# Editing a nanobody against tellurite resistance protein TerB

This site on TerB, from Pleomorphomonadaceae, mixes carboxylates with nonpolar side chains across helices and loops. A binder has to cover the greasy surface without leaving nearby charges stripped of water and unpaired.

Target sequence, possibly one domain of the protein: MKTPLTVHEALIYAMVTTSAADHRMKPAEFAKLRALVDLLPVFSGFAGDTMTVANACIETLDRDHGLDTILEAIDLSLPAALKETAYALAVDIAAADVEVPQEELVFLQMMEDRFLIDKLVVAAIERSARIRFRRRPA

Starting nanobody: QVQLQESGGGLVQPGGSLRLSCIASGRRRGIVLMGWFRQVPGKERTFVSGITTSRDSTYYVNSVKGRFTISRDRAKNTVYLQMNSLKPEDTAVYYCAAINYKLSLTYWGQGTQVTVSS

Co-folded model of the target and the binder:
Amino acid sequence: MKTPLTVHEALIYAMVTTSAADHRMKPAEFAKLRALVDLLPVFSGFAGDTMTVANACIETLDRDHGLDTILEAIDLSLPAALKETAYALAVDIAAADVEVPQEELVFLQMMEDRFLIDKLVVAAIERSARIRFRRRPA
Amino acid sequence: QVQLQESGGGLVQPGGSLRLSCIASGRRRGIVLMGWFRQVPGKERTFVSGITTSRDSTYYVNSVKGRFTISRDRAKNTVYLQMNSLKPEDTAVYYCAAINYKLSLTYWGQGTQVTVSS
């Protein structure tokens, strides 16, 4: 029986799955994921390899029941407060472009529903991301 | 290649109920989520509800939670959306859609109109 994910692995899985169209992350999206892992205090003490964890997530998504398995694993592995962190990180990955693909919006809505994230928290996270990732006029 | 056909739309008064059906035919291998989107003229289609094909896990946007229920009949290859306590804000064209194993929205139905008006 597979053990639960570590907190660090679950947070990385949330970011990878948000942007895993064709079971691949674009290089820019992976660079953003790596930067967040390097920057944020929640990843302090992470000794693993980010690429290795991302590949394990993608391999799981490629199996039968992959989407259900990923959502269950994240849900079981994170305390409630860090489920909000997982959502915020997923939003940051999705906000790389001006327009978010419908697939990424669906995954964010599945996370919100499954993790029972407060609507005001969701709105605050989404508004903050829109403000922070705003592009300067040319 | 999968084909999706919706039915069950119509005109209903506020507080009323409708049941949408989506029959899937053709090759369904690799579909991981089936669900419903809705579209108001001039706006993009927005997710309403989904059900996973492996474990029948259900998901809802907050605006419909507690009022809408998604389910499926595996033997009939049909997904249902039971819509109760309908509001004028629920007026839209409802589309059945499917997400493949690569997490891509690959298949769409033709749409069915739901109109909620007094």

Numbering is sequential along each chain and follows no antibody scheme. All structures and effects are computed rather than measured, each effect reflecting how a structure prediction model rates the interface. Each design is built on the baseline, the best one so far.

## Design 1: p.Arg55Asn + p.Tyr59Asn

In the binder's CDR2, Arg55 hydrogen-bonds to target Asp68 and Thr69 and forms a salt bridge with Glu72. Tyr59 lies against target Met110, Asp113 and Arg114, hydrogen-bonding to the last. The predicted effect of the two asparagines is much weaker binding. No reliable pose emerges, so neither edit can be singled out. The baseline stays.

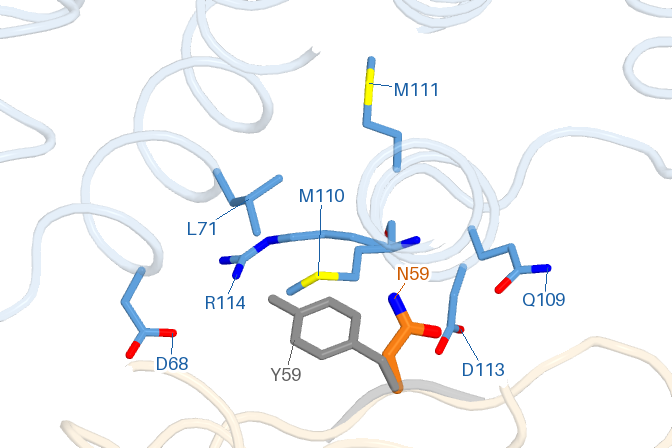
Binder p.Tyr59Asn overlaid on the earlier pose, with the old side chain gray, the new one orange, and target residues including Met110, Asp113 and Arg114 blue. Dashes in these pictures mark polar contacts in a single prediction; only those that persist from model to model count as bonds in the text.

## Design 2: p.Val32Leu + p.Tyr101Asn

CDR1 Val32 grazes target Leu67, and the backbone of CDR3 Tyr101 hydrogen-bonds to target His23. Relative to the baseline, this pair is predicted to bind worse and is dropped. Both new residues make only glancing contacts, the His23 bond disappears, and binder Lys102 stops resting against target Asp22. A loosened CDR3 may be responsible.

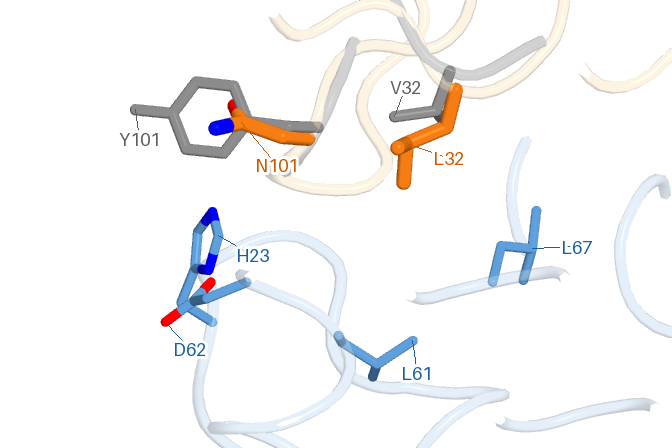
Binder p.Val32Leu + p.Tyr101Asn near target His23, Leu61, Asp62 and Leu67.

## Design 3: p.Leu105Val

CDR3 Leu105 sits against target Gln102 and Glu103, with a backbone hydrogen bond to the latter. Per the model, binding moves sharply downward, so leucine stays. Valine hardly reaches Glu103, and binder Arg45, Tyr101 and Lys102 lose backbone bonds, although Lys102 gains contact with target Ala21. The shorter, beta-branched side chain may shift the loop.

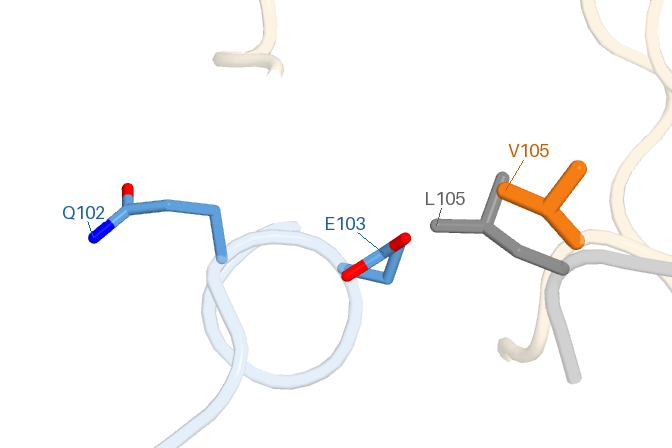
Binder p.Leu105Val beside target Gln102 and Glu103.

## Design 4: p.Ser54Asp + p.Leu105Phe

CDR2 Ser54 hydrogen-bonds to target His65 and Asp68, while Leu105 contacts target Gln102 and Glu103. The variant gives a large predicted affinity loss and is set aside. Asp54 keeps the His65 bond but puts negative charge beside Asp68, which loses its bonds to binder Arg55 and Ser57. Phe105 only brushes Glu103. Repulsion is plausible, though either edit could contribute.

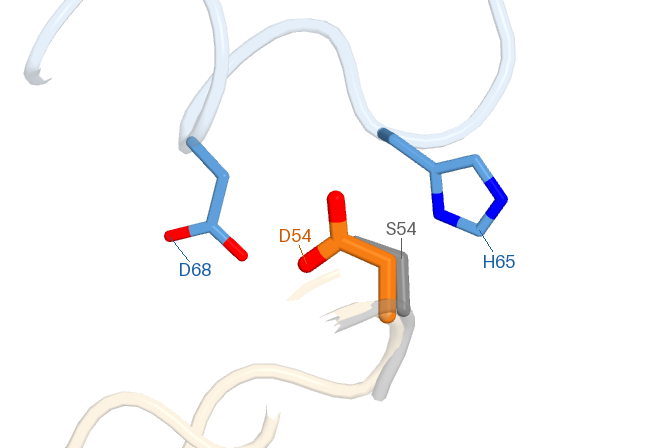
Binder p.Ser54Asp beside target His65 and Asp68.

## Design 5: p.Arg55Lys + p.Ser57Thr

Binder Arg55 engages target Asp68, Thr69 and Glu72, and its CDR2 neighbor Ser57 also hydrogen-bonds to Asp68. The variant's modelled binding falls far short of the baseline, which stands. Its pose is too uncertain to explain why, but preserving a positive charge and a hydroxyl appears insufficient.

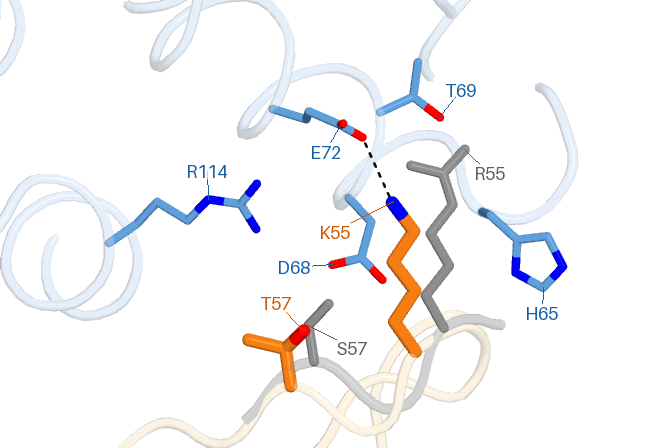
Binder p.Arg55Lys + p.Ser57Thr near target Asp68, Thr69 and Glu72.

## Design 6: p.Tyr59Ser + p.Tyr101Glu

Binder Tyr59 covers target Met110, Asp113 and Arg114, and Tyr101 makes its backbone bond to target His23. The computed result is a severe impairment, and both tyrosines stay. With no dependable pose, the loss of two rings and an added acid near an acidic surface are only candidate explanations.

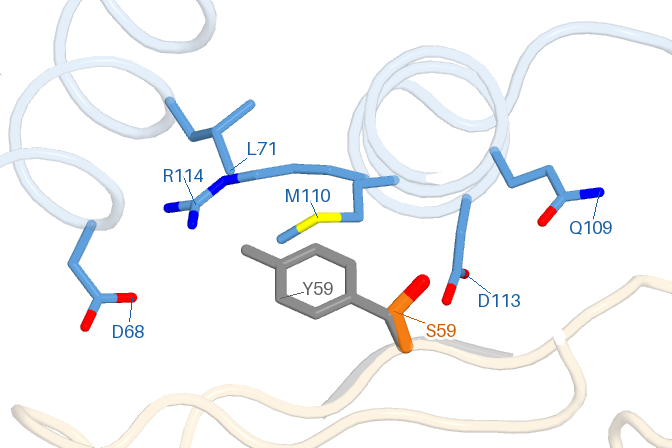
Binder p.Tyr59Ser overlaid on the earlier pose near target Met110, Asp113 and Arg114.

## Design 7: p.Leu105Lys

Lysine replaces the CDR3 leucine lying against target Gln102 and Glu103. The predicted effect is stronger binding, and this becomes the baseline.

Lys105 merely grazes Glu103, as valine and phenylalanine do, so direct contact does not explain the gain. Binder Tyr101 trades its target His23 bond for one to the Thr17 backbone and settles against target Leu61 and Glu103. Framework Arg45 and Val61 lose contacts. Lysine may help through longer-range attraction to the acidic surface, or by reseating CDR3.

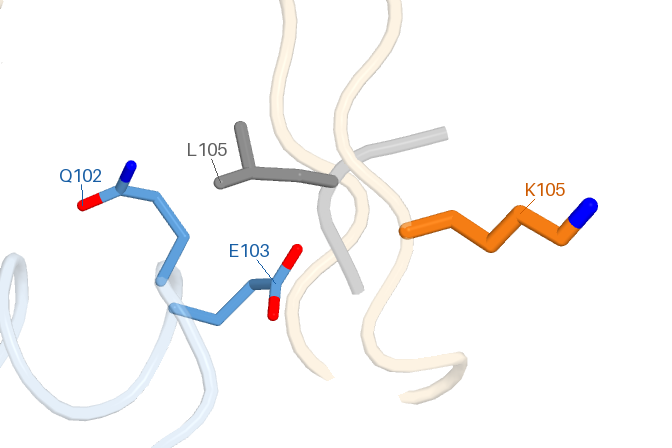
Binder p.Leu105Lys beside target Gln102 and Glu103.

## Design 8: p.Tyr59Lys

This edit replaces the binder ring spanning target Met110, Asp113 and Arg114. Relative to the baseline, the variant is expected to bind far worse and is discarded. The model cannot place it reliably, but this lone edit isolates the importance of Tyr59. A flexible cation presumably cannot reproduce the ring's broad packing or its bond to Arg114.

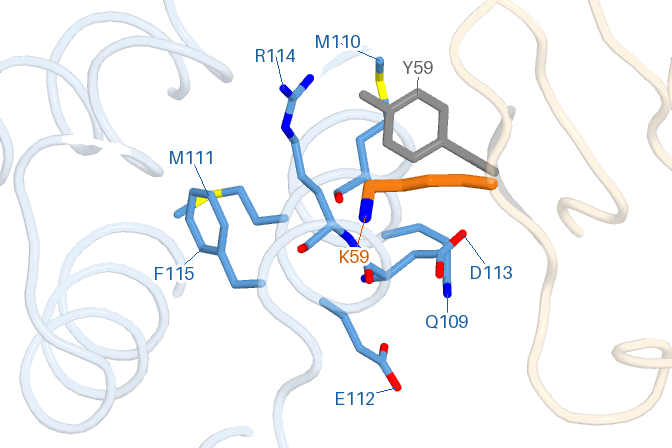
Binder p.Tyr59Lys overlaid on the earlier pose near target Met110, Asp113 and Arg114.

## Design 9: p.Arg55Asn + p.Tyr101Arg

Binder Arg55 holds target Asp68, Thr69 and Glu72, while Tyr101 now nestles among target Thr17, Ala21, Leu61, Glu103 and Phe107. Per the model, binding moves steeply downward, leaving the baseline unchanged. Asn55 scarcely meets Asp68, and Arg101 contacts target Asp62 instead of the tyrosine's partners. Binder Ser57 and Ser104 also lose hydrogen bonds, suggesting that both loops suffer.

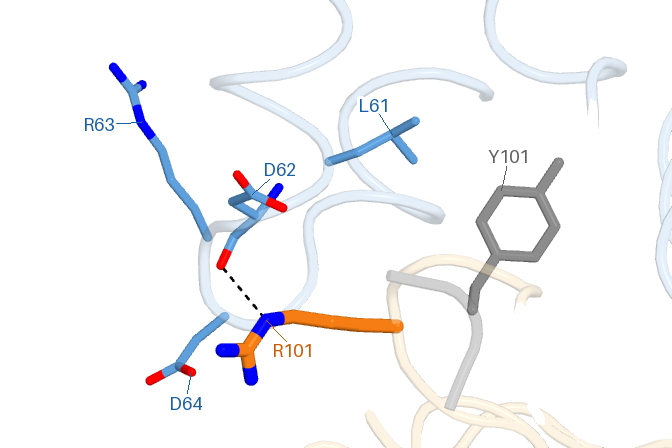
Binder p.Tyr101Arg near target Leu61 and Asp62, with the old binder overlaid on the new pose.

## Design 10: p.Ser54Asp + p.Tyr101Lys

Binder Ser54 touches target His65 and bonds to Asp68, and Tyr101 occupies the patch around target Phe107. Predicted affinity drops heavily, and neither edit is kept. Asp54 again brings like charges together at Asp68. Lys101 bonds to the backbone of target Asp62, giving up the ring's packing, and binder Ser104 loses its hold. Repulsion and lost packing may both matter.

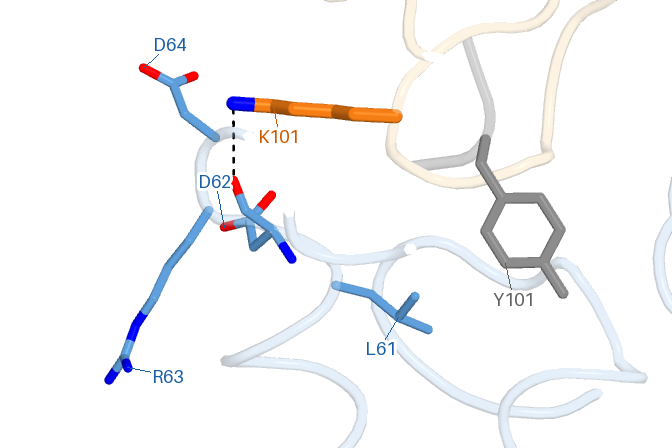
Binder p.Tyr101Lys near target Leu61 and Asp62, with the old binder overlaid on the new pose.

## Design 11: p.Ser104Gly

CDR3 Ser104 rests on target Ala21 and hydrogen-bonds to Glu103. The variant's computed binding roughly parallels the baseline, so serine stays. Glycine only skims target Ala21, Asp22 and Glu103. The serine's bond may be worth little more than the bonds to water it replaces.

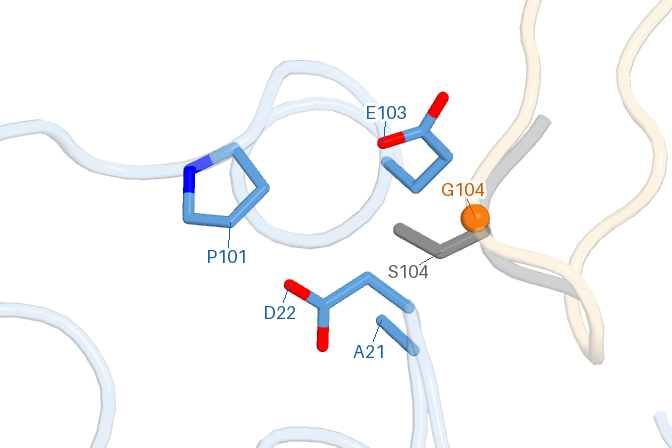
Binder p.Ser104Gly near target Ala21, Asp22 and Glu103.

## Design 12: p.Arg55Tyr + p.Tyr101Phe

Binder Arg55 pairs with target Glu72 and bonds to Asp68 and Thr69. Tyr101 bonds to the backbone of target Thr17 while packing around Phe107. The pair is a predicted improvement and becomes the baseline.

Tyr55 lies against target His65 and Asp68, keeping the backbone bond to Asp68 without the Glu72 salt bridge. Phe101 contacts target Leu67 and Glu103. Binder Ser54 switches its bond from target Asp68 to the Asp64 backbone. Aromatic packing may outweigh the lost polar contacts, but the credit cannot be divided between the edits.

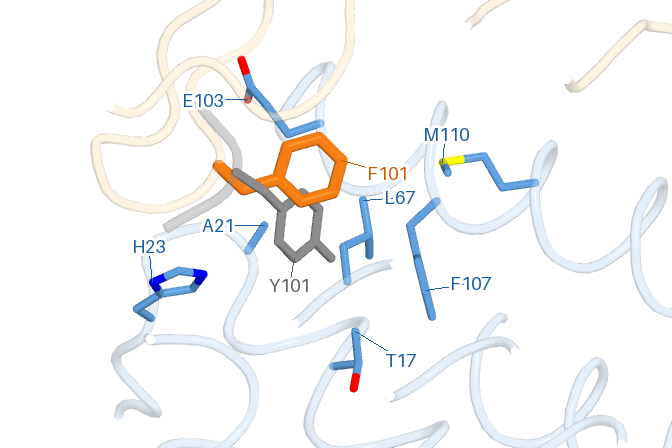
Binder p.Tyr101Phe among target Thr17, Leu67, Glu103 and Phe107.

## Design 13: p.Thr58Ile + p.Tyr59Arg

CDR2 Thr58 lightly touches target Asp113, while Tyr59 covers target Leu71, Met110, Asp113 and Arg114. The expected effect is much weaker binding, and the baseline holds. No trustworthy pose is available. The result fits the other Tyr59 replacements, although Ile58 may contribute.

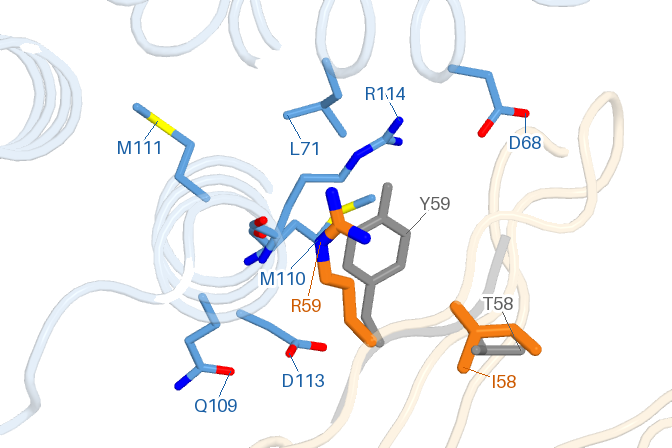
Binder p.Thr58Ile + p.Tyr59Arg overlaid on the earlier pose near target Leu71, Met110, Asp113 and Arg114.

## Design 14: p.Val32Asp + p.Ser54Gly

Binder Val32 grazes target Leu67, and Ser54 contacts target His65 and the Asp64 backbone. Relative to the baseline, this pair is predicted to bind better and is carried forward.

Asp32 stays peripheral, while the Gly54 backbone bonds to target Asp68. Binder Tyr55 gains a bond to target Thr69, and binder Val61 and Phe101 gain packing against target Gln109 and Val106, respectively. Binder Lys105 loses a backbone bond to target Glu103. Glycine's flexibility may let CDR2 settle, though neither edit is tested alone.

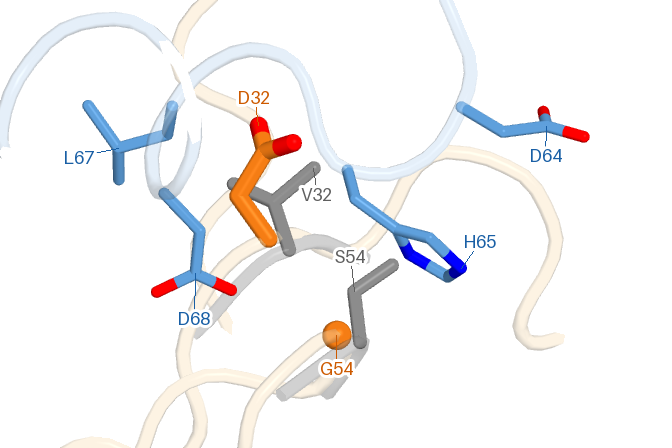
Binder p.Val32Asp + p.Ser54Gly near target Asp64, His65, Leu67 and Asp68.

## Design 15: p.Thr52Lys + p.Thr58Met

CDR2 Thr52 sits against target Asp68 and hydrogen-bonds to it, while Thr58 just reaches target Asp113. Per the model, binding moves far downward, and both threonines stay. No pose is firm enough to show why. Lysine may be too long for this spot despite its complementary charge.

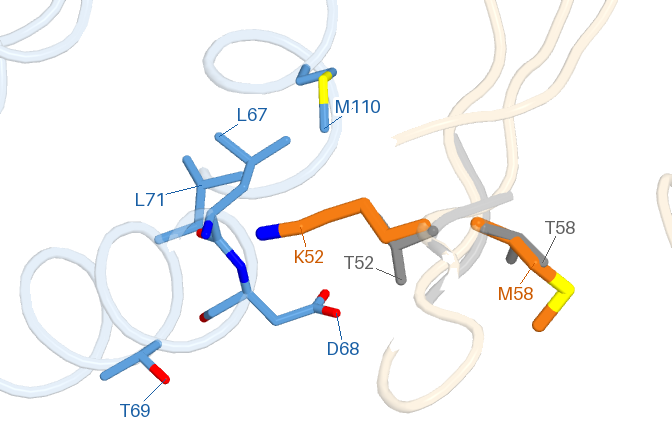
Binder p.Thr52Lys + p.Thr58Met overlaid on the earlier pose near target Leu67, Asp68 and Thr69.

## The final design and what the target wants

The best is design 14, carrying p.Val32Asp + p.Ser54Gly + p.Arg55Tyr + p.Tyr101Phe + p.Leu105Lys. It is predicted to bind far better than the start, with a confidently modelled interface.

Final sequence: QVQLQESGGGLVQPGGSLRLSCIASGRRRGIDLMGWFRQVPGKERTFVSGITTGYDSTYYVNSVKGRFTISRDRAKNTVYLQMNSLKPEDTAVYYCAAINFKLSKTYWGQGTQVTVSS

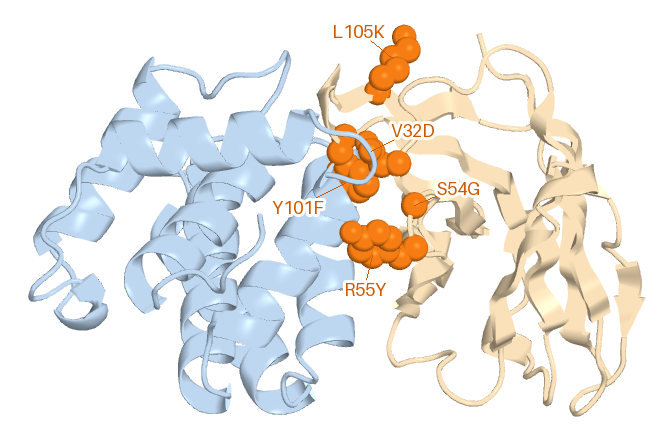
The whole final complex, with the target pale blue, the binder pale orange and side chains that differ from the start as orange spheres.

The predictions favor a CDR2 that surrounds target Asp68 with neutral hydrogen-bond donors: Thr52, Ser57 and the backbones of Gly54 and Tyr55. They also favor aromatic rings on the target's helices, with binder Tyr59 over target Met110, Asp113 and Arg114, and binder Phe101 against target Leu67, Glu103, Val106, Phe107 and Met110. Lysine is the preferred residue of those tried at binder position 105, while position 104 tolerates glycine. The framework adds contacts that remain untested, including Phe37 and Phe47 on target Val106 and a salt bridge from binder Lys65 to target Asp113.

On the binder, the predictions argue most directly against lysine at 59 and valine at 105. Paired edits also caution against other Tyr59 replacements, aspartate at 54, lysine at 52, asparagine or lysine at 55, and charged or small polar residues at 101. Although the site is acidic, most designs that add positive charge fare worse in the model, so charge appears useful only where it leaves the aromatic packing and the bonds around target Asp68 intact.